The binder covers a small, mostly helical surface near the C-terminus of a UBA/TS-N domain protein from Strongyloidea, where nonpolar side chains lie among polar and acidic ones. All structures and outcomes here are unverified predictions, computed rather than measured.

The target sequence, possibly one domain of the protein: MAIAFGGAMPSGSGRSGTSTTSRPASLVPTPPPAAAAPEPNADHILQLRYRFASQLVQLNEFGFTDEAANLTVLESCDGNVEVALDLLIAMREGI

The starting design, a 77-residue minibinder: SQESEESLASKLERIRSTIILIYITERLIFKKIRKLIRAIASGGASSRRIMKLIKAINDLIEQKEKLENKLIRLLAQ

A model of the two together, with the target as the first chain:
């Protein structure tokens, strides 16, 4: 439970992508509010996808399919897949 | 304010994620150090395996430093 500090676990924080706390998306077919203005980080995410495309494929092959978590980890380790795998495995195991 | 384009919730999530990654990275460093010590003490581990562990530990230390610097920048905003 200690690694749940900040509410990131048991889901890997990247796995949830904040969906548990802030996104009980309205079940009524309400159009996304205008407050969903384009996130400035959308271009950043596209840049990261392009930059780490091969690493994302490798992580997917190991069963890590949460792109937000993968990109967060890959950015932190400058694309080092061995470090990224170590981190993602540890996040999955709850270390 | 130059931060108007990022919500407070988004900034707090980035800080929380960075702290968690620092914690996990540190624990991995200690876990691999314990493996290295056991491999040396057993005397049976190949030098290739020992060097691989040393490289992995160094990479994680560098990673932790990058994450700590990111956290400092986030907190200074």
């Amino acid at each position: 439970m200690a690694i749940a500090f900040g509410g990131a676990m048991p889901s890997g924080s990247g796995r949830s992508g904040t969906s548990t706390t802030s996104r009980p998306a309205s079940l009524v077919p309400t159009p996304p509010p205008a407050a969903a203005a384009p996130e400035p980080n959308a271009d950043h995410i596209l840049q990261l996808r392009y930059r780490f495309a091969s690493q994302l494929v490798q992580l997917n092959e190991f069963g890590f399919t949460d792109e937000a978590a993968n990109l967060t980890v890959l950015e932190s380790c400058d694309g080092n897949v061995e470090v990224a795998l170590d981190l993602l495995i540890a996040m999955r195991e709850g270390i | 304010s130059q931060e108007s384009e990022e919500s407070l919730a988004s900034k707090l999530e980035r800080i929380r994620s960075t702290i968690i990654l620092i914690y996990i990275t540190e624990r991995l460093i200690f876990k691999k150090i314990r493996k290295l010590i056991r491999a040396i003490a057993s005397g049976g581990a190949s030098s290739r395996r020992i060097m691989k562990l040393i490289k992995a530990i160094n990479d994680l230390i560098e990673q932790k430093e990058k994450l700590e610097n990111k956290l400092i920048r986030l907190l200074a905003q």

On the binder's first helix, I24 rests against target M91, R27 against I95, and L28 against D86, L87 and A90, while K32 forms a salt bridge with D86. On its second helix, Q63 hydrogen-bonds to target S76 and touches C77 and V83, and L67 leans on S76. Each round mutates the best design so far, called the template.

The thing to know about the first round, E3A+E13R, is that it leaves the predicted interaction about the same. Binder position 3 lies in a loop and position 13 in the first helix. Neither holds a steady contact before or after, which may be why even a charge reversal passes unnoticed.

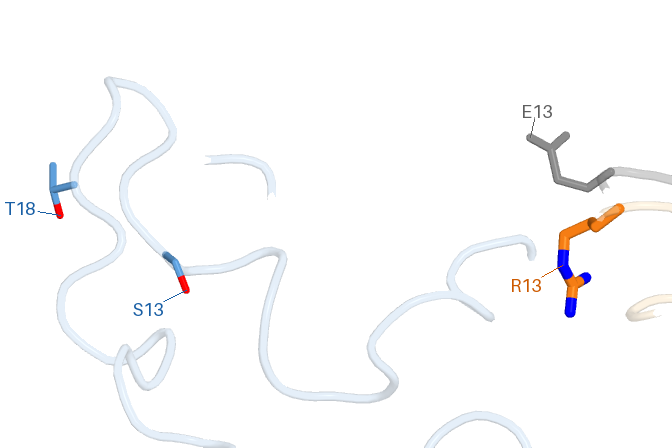
E13R near target S13 and T18, with the old side chain gray, the new one orange and target residues blue. Only one of the repeated predictions is pictured each time, with dashes for its possible hydrogen bonds; only those that persist from model to model count as bonds in the text.

From what the model says, I19V likely has little effect on binding. The mutation trims one carbon from a first-helix side chain that has no lasting contact with the target in either form. The template stays.

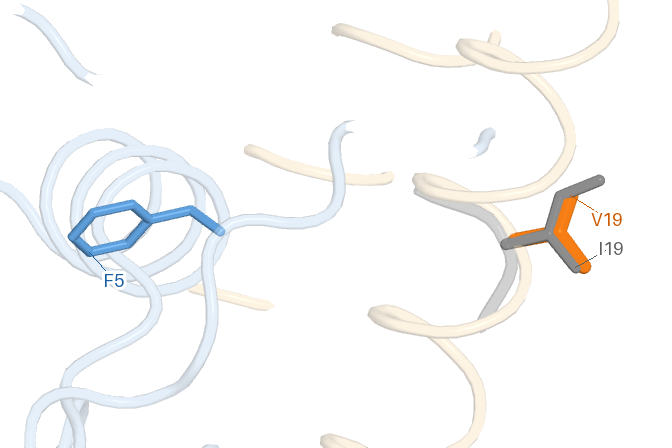
I19V, shown with target F5.

Once R27N+L67Q is in the sequence, predicted affinity is essentially unchanged. Binder N27 still lies against target I95, as the longer arginine does, while the polar Q67 only grazes S76, where leucine rests against it. The pair is tolerated but not kept.

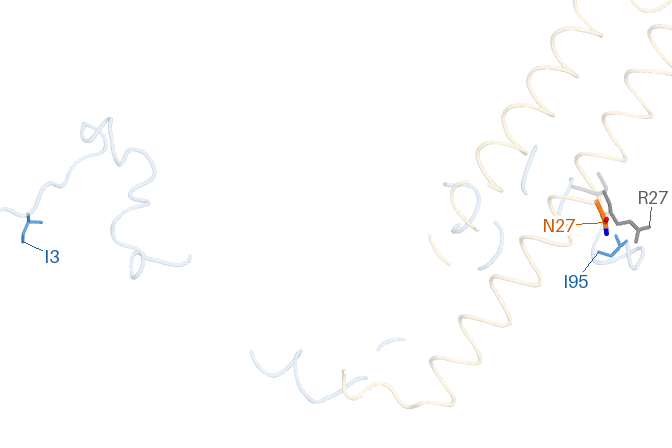
R27N, shown with target I3 and I95.

The I20M+I24S variant is expected to lose affinity, and the model cannot place it reliably on the target. Binder I20 has no steady contact to lose, but I24 meets target M91. A small, polar serine plausibly covers that methionine poorly, although the two mutations cannot be separated here.

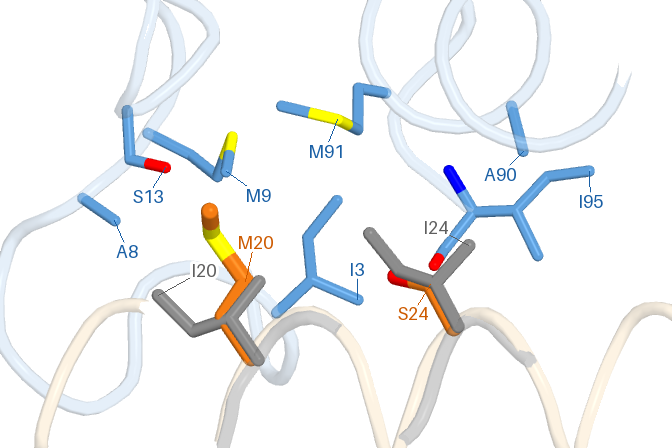
I20M+I24S laid onto the earlier design's pose, with target residues including A90, M91 and I95.

Here L28F is examined. Predicted binding is greatly diminished, and no dependable pose emerges. Binder L28 fits against target D86, L87 and A90 on the face of a helix. Phenylalanine is also hydrophobic, so the likely problem is shape: its broad, rigid ring may not fit where leucine does.

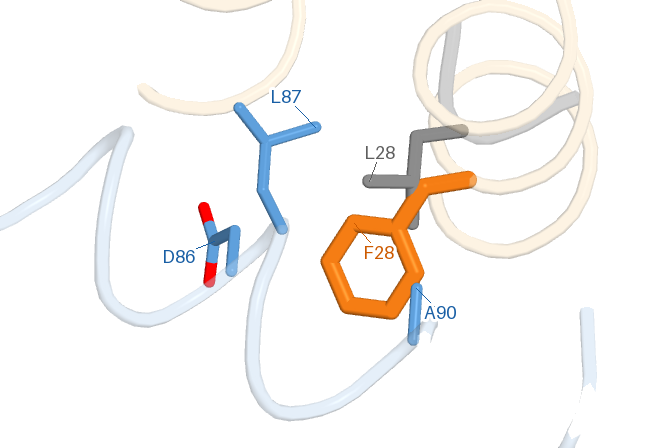
L28F, shown with target D86, L87 and A90.

The thing to know about I24M is that it hardly alters the modelled interaction. The binder's flexible methionine keeps the contact with target M91 and also reaches A90. An added contact need not improve a design, and the starting sequence remains the template.

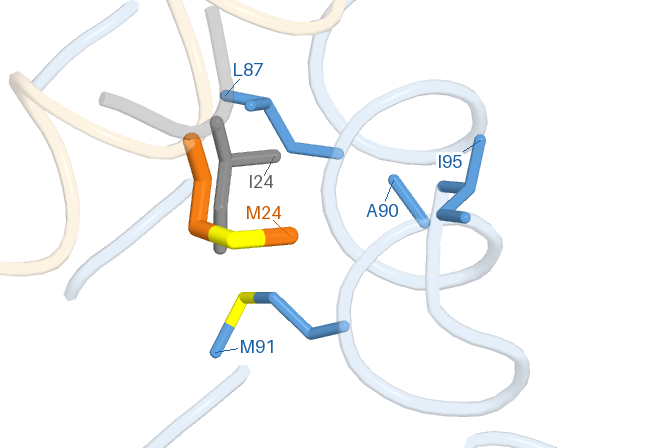
I24M, shown with target L87, A90, M91 and I95.

From what the model says, L28E+K32Y likely diminishes binding sharply, leaving the pose uncertain. Binder E28 would bring a negative charge beside target D86 and the nonpolar L87 and A90, while Y32 cannot form lysine's salt bridge to D86. Either change could be responsible.

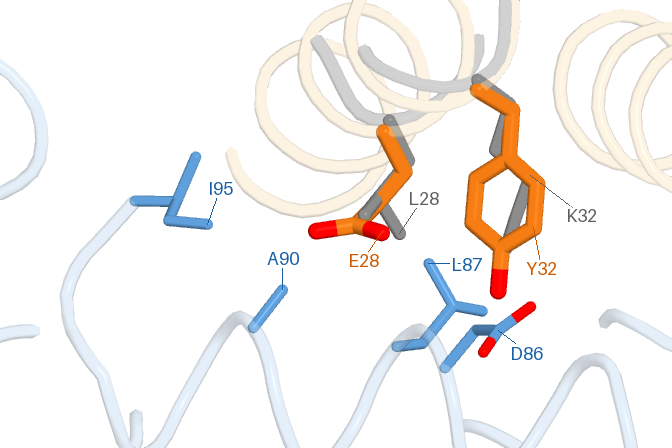
L28E+K32Y laid onto the earlier design's pose, with target D86, L87, A90 and I95.

Once L21F+L28Y is in the sequence, predicted affinity is much lower, with no trustworthy placement of the binder. Its L21 only brushes target T72, V73 and M91, whereas L28 is firmly engaged. Tyrosine at 28 may repeat the difficulty of phenylalanine there, though F21 could contribute.

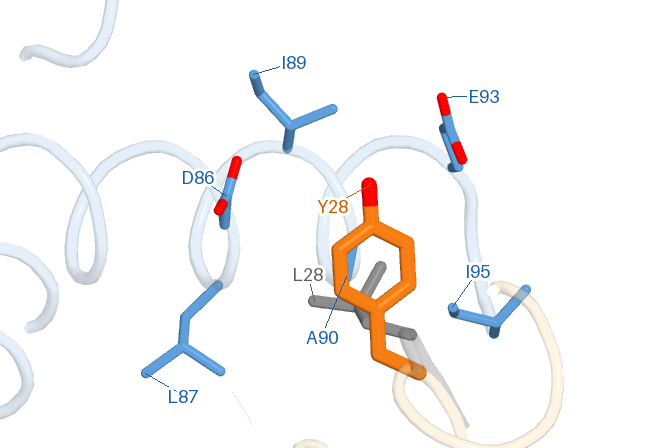
L28Y, shown with target residues including D86, L87 and A90.

The Q2N+Q63T variant is predicted to gain a great deal of affinity and becomes the template. Binder position 2 stays clear of the target, making position 63 the likelier cause, though neither is tested alone. T63 gives up glutamine's hydrogen bonds to target S76 but still nestles against S76, C77 and V83. The pose shifts, and binder D59 now meets V83. A short, branched side chain may let the second helix settle more snugly.

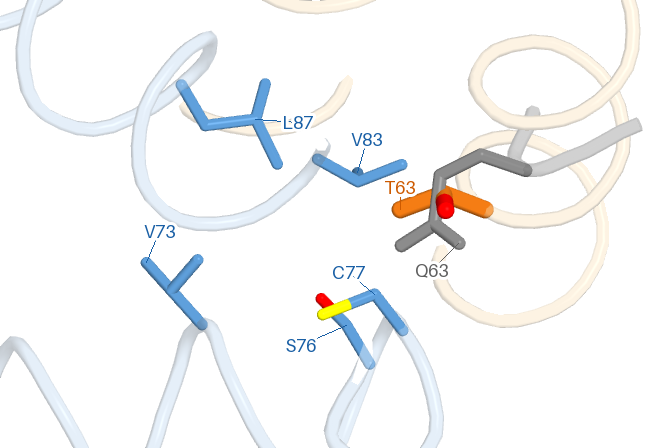
Q63T, shown with target V73, S76, C77, V83 and L87.

Here K66R is examined. Modelled binding is enhanced, and the mutation is carried forward. On the binder's second helix, K66 touches target D78 and forms a salt bridge with it, whereas R66 only skims E75, S76, C77 and D78. The pose shifts again. Arginine retains a positive charge near acidic residues, but the contacts do not explain the gain.

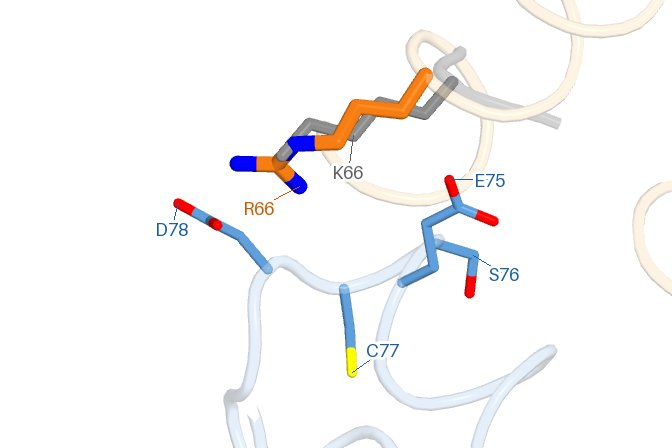
K66R, shown with target E75, S76, C77 and D78.

The thing to know about L67Y is that it severely weakens the predicted interaction. Binder L67 sits against the small target S76, and with tyrosine the model finds no convincing pose. Since glutamine is tolerated here in an earlier pair, the ring's bulk seems a likelier cause than its polar hydroxyl.

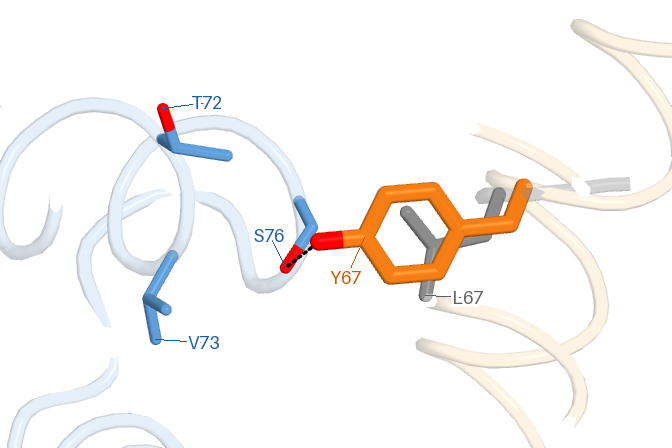
L67Y, shown with target T72, V73 and S76.

From what the model says, I20N+I24L likely makes little difference to binding. Binder position 20 remains out of contact. L24 extends from target M91 to L87, A90 and I95, and binder L28 also picks up I95. As with methionine at 24, broader nonpolar contact brings no clear benefit, so the template stands.

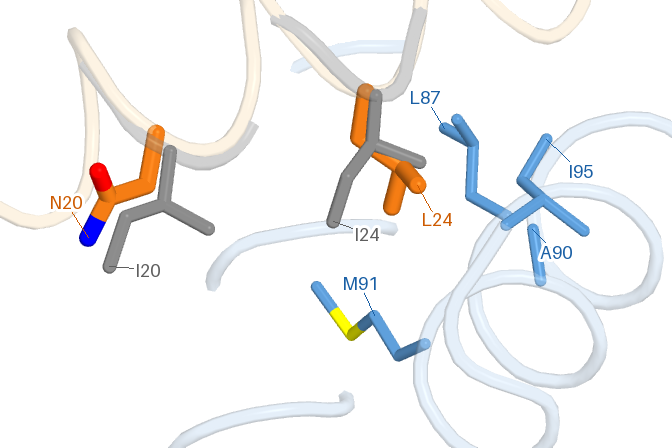
I20N+I24L, shown with target L87, A90, M91 and I95.

Once L21F+R27F is in the sequence, expected affinity is far lower. In the template, binder L21 touches target V73; F21 adds T72, L87, L88 and M91. Binder F27 stays against I95 but loses the hydrogen bond that R27 now makes to its backbone. The pose moves: binder I24 gains L87 and R66 hydrogen-bonds to the S76 backbone, but binder K70 loses its salt bridge to E75. The rings may displace the binder at the expense of polar pairings, though their shares are unknown.

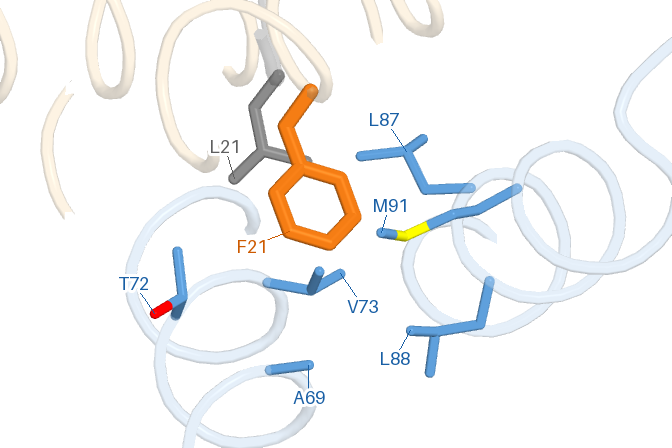
L21F, shown with target residues including T72, V73, L87, L88 and M91.

The T63S+R66G variant is predicted to lose much of the template's affinity. Binder S63 hydrogen-bonds to the backbone of target S76 and C77 but, lacking threonine's methyl group, no longer reaches V83. G66 makes no steady contact, and glycine tends to destabilize helices. Either could account for the loss, which comes despite binder L21 gaining target T72 and binder L60 gaining V83.

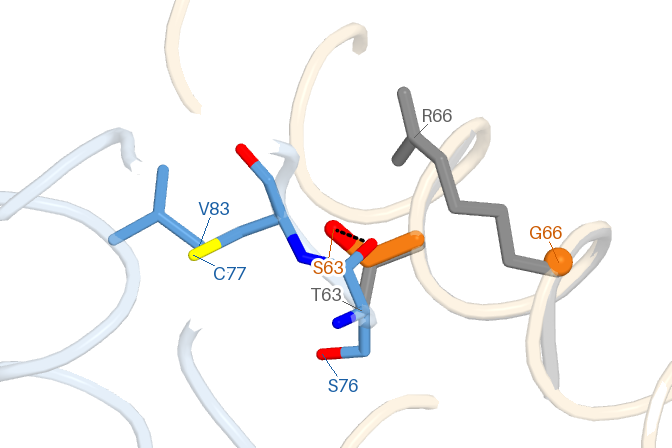
T63S+R66G, with the old binder laid onto the new pose beside target S76, C77 and V83.

Here L28K is examined. Binding is predicted to fall steeply. Binder K28 still touches target D86, but forms no salt bridge and loses leucine's contact with L87, while binder Y23 picks up I95. A nearby opposite charge apparently cannot replace a well-fitted nonpolar side chain.

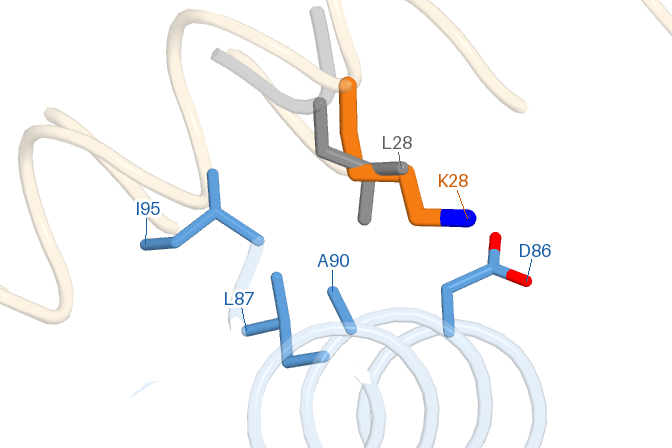
L28K, shown with target D86, L87, A90 and I95.

The thing to know about K31R+D59V is that it weakens the computed interaction. Binder K31 just brushes target I95, and R31 has no steady contact. V59 touches target N80 and V83 but cannot make aspartate's hydrogen bond to N80. Binder L60 gains V83 and R66 bonds to the S76 backbone, while T63 loses V83 and K70 loses its salt bridge to E75. These losses may outweigh the gains, though neither mutation is isolated.

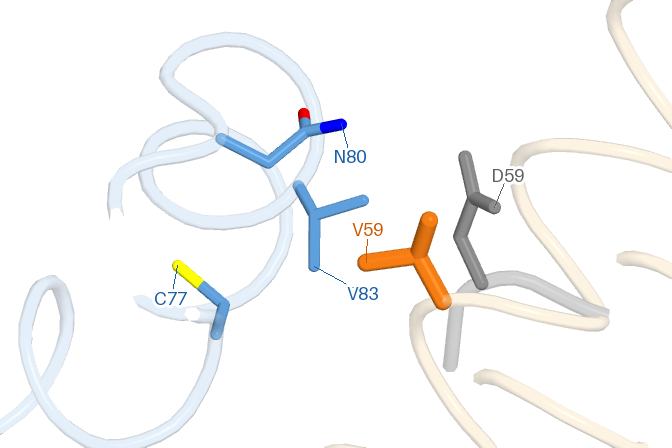
D59V, shown with target C77, N80 and V83.

The best design overall carries Q2N+Q63T+K66R, with a confidently modelled interface and far better predicted binding than the start.

Its sequence: SNESEESLASKLERIRSTIILIYITERLIFKKIRKLIRAIASGGASSRRIMKLIKAINDLIETKERLENKLIRLLAQ

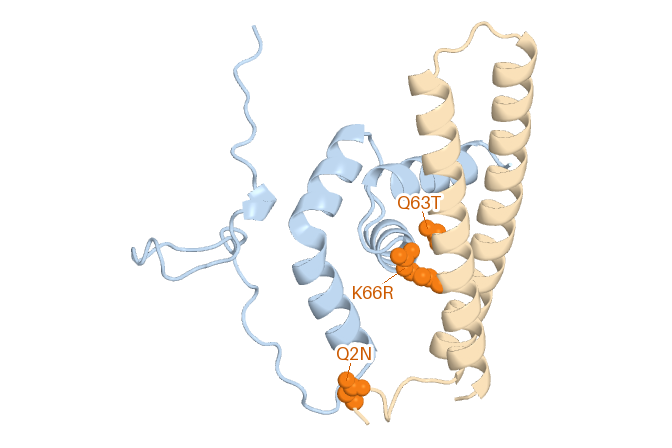
The final complex, with the target pale blue, the binder pale orange and side chains that differ from the start as orange spheres.

For this target, the predictions favor a first helix with leucine at 28 against target D86 and L87, and a medium-sized nonpolar residue at 24 against M91, where isoleucine, methionine and leucine perform similarly. Binder L21 and T25 extend that surface to target V73 and L87. On the second helix, they favor the compact threonine at 63 against target S76, C77 and V83, arginine over lysine at 66, and a side chain such as leucine at 67 against S76.

The favored design also keeps its polar pairings, though none is tested alone: binder R27 with the backbone of target I95, K32 with D86, D59 with N80, and K70 with E75. The predictions argue against aromatic rings at 28 or 67 and against charge at 28. With less certainty, because they come in pairs, they also disfavor phenylalanine at 21 or 27, serine at 24 or 63, valine at 59 and glycine at 66. Throughout, they appear to reward a good fit more than additional contacts.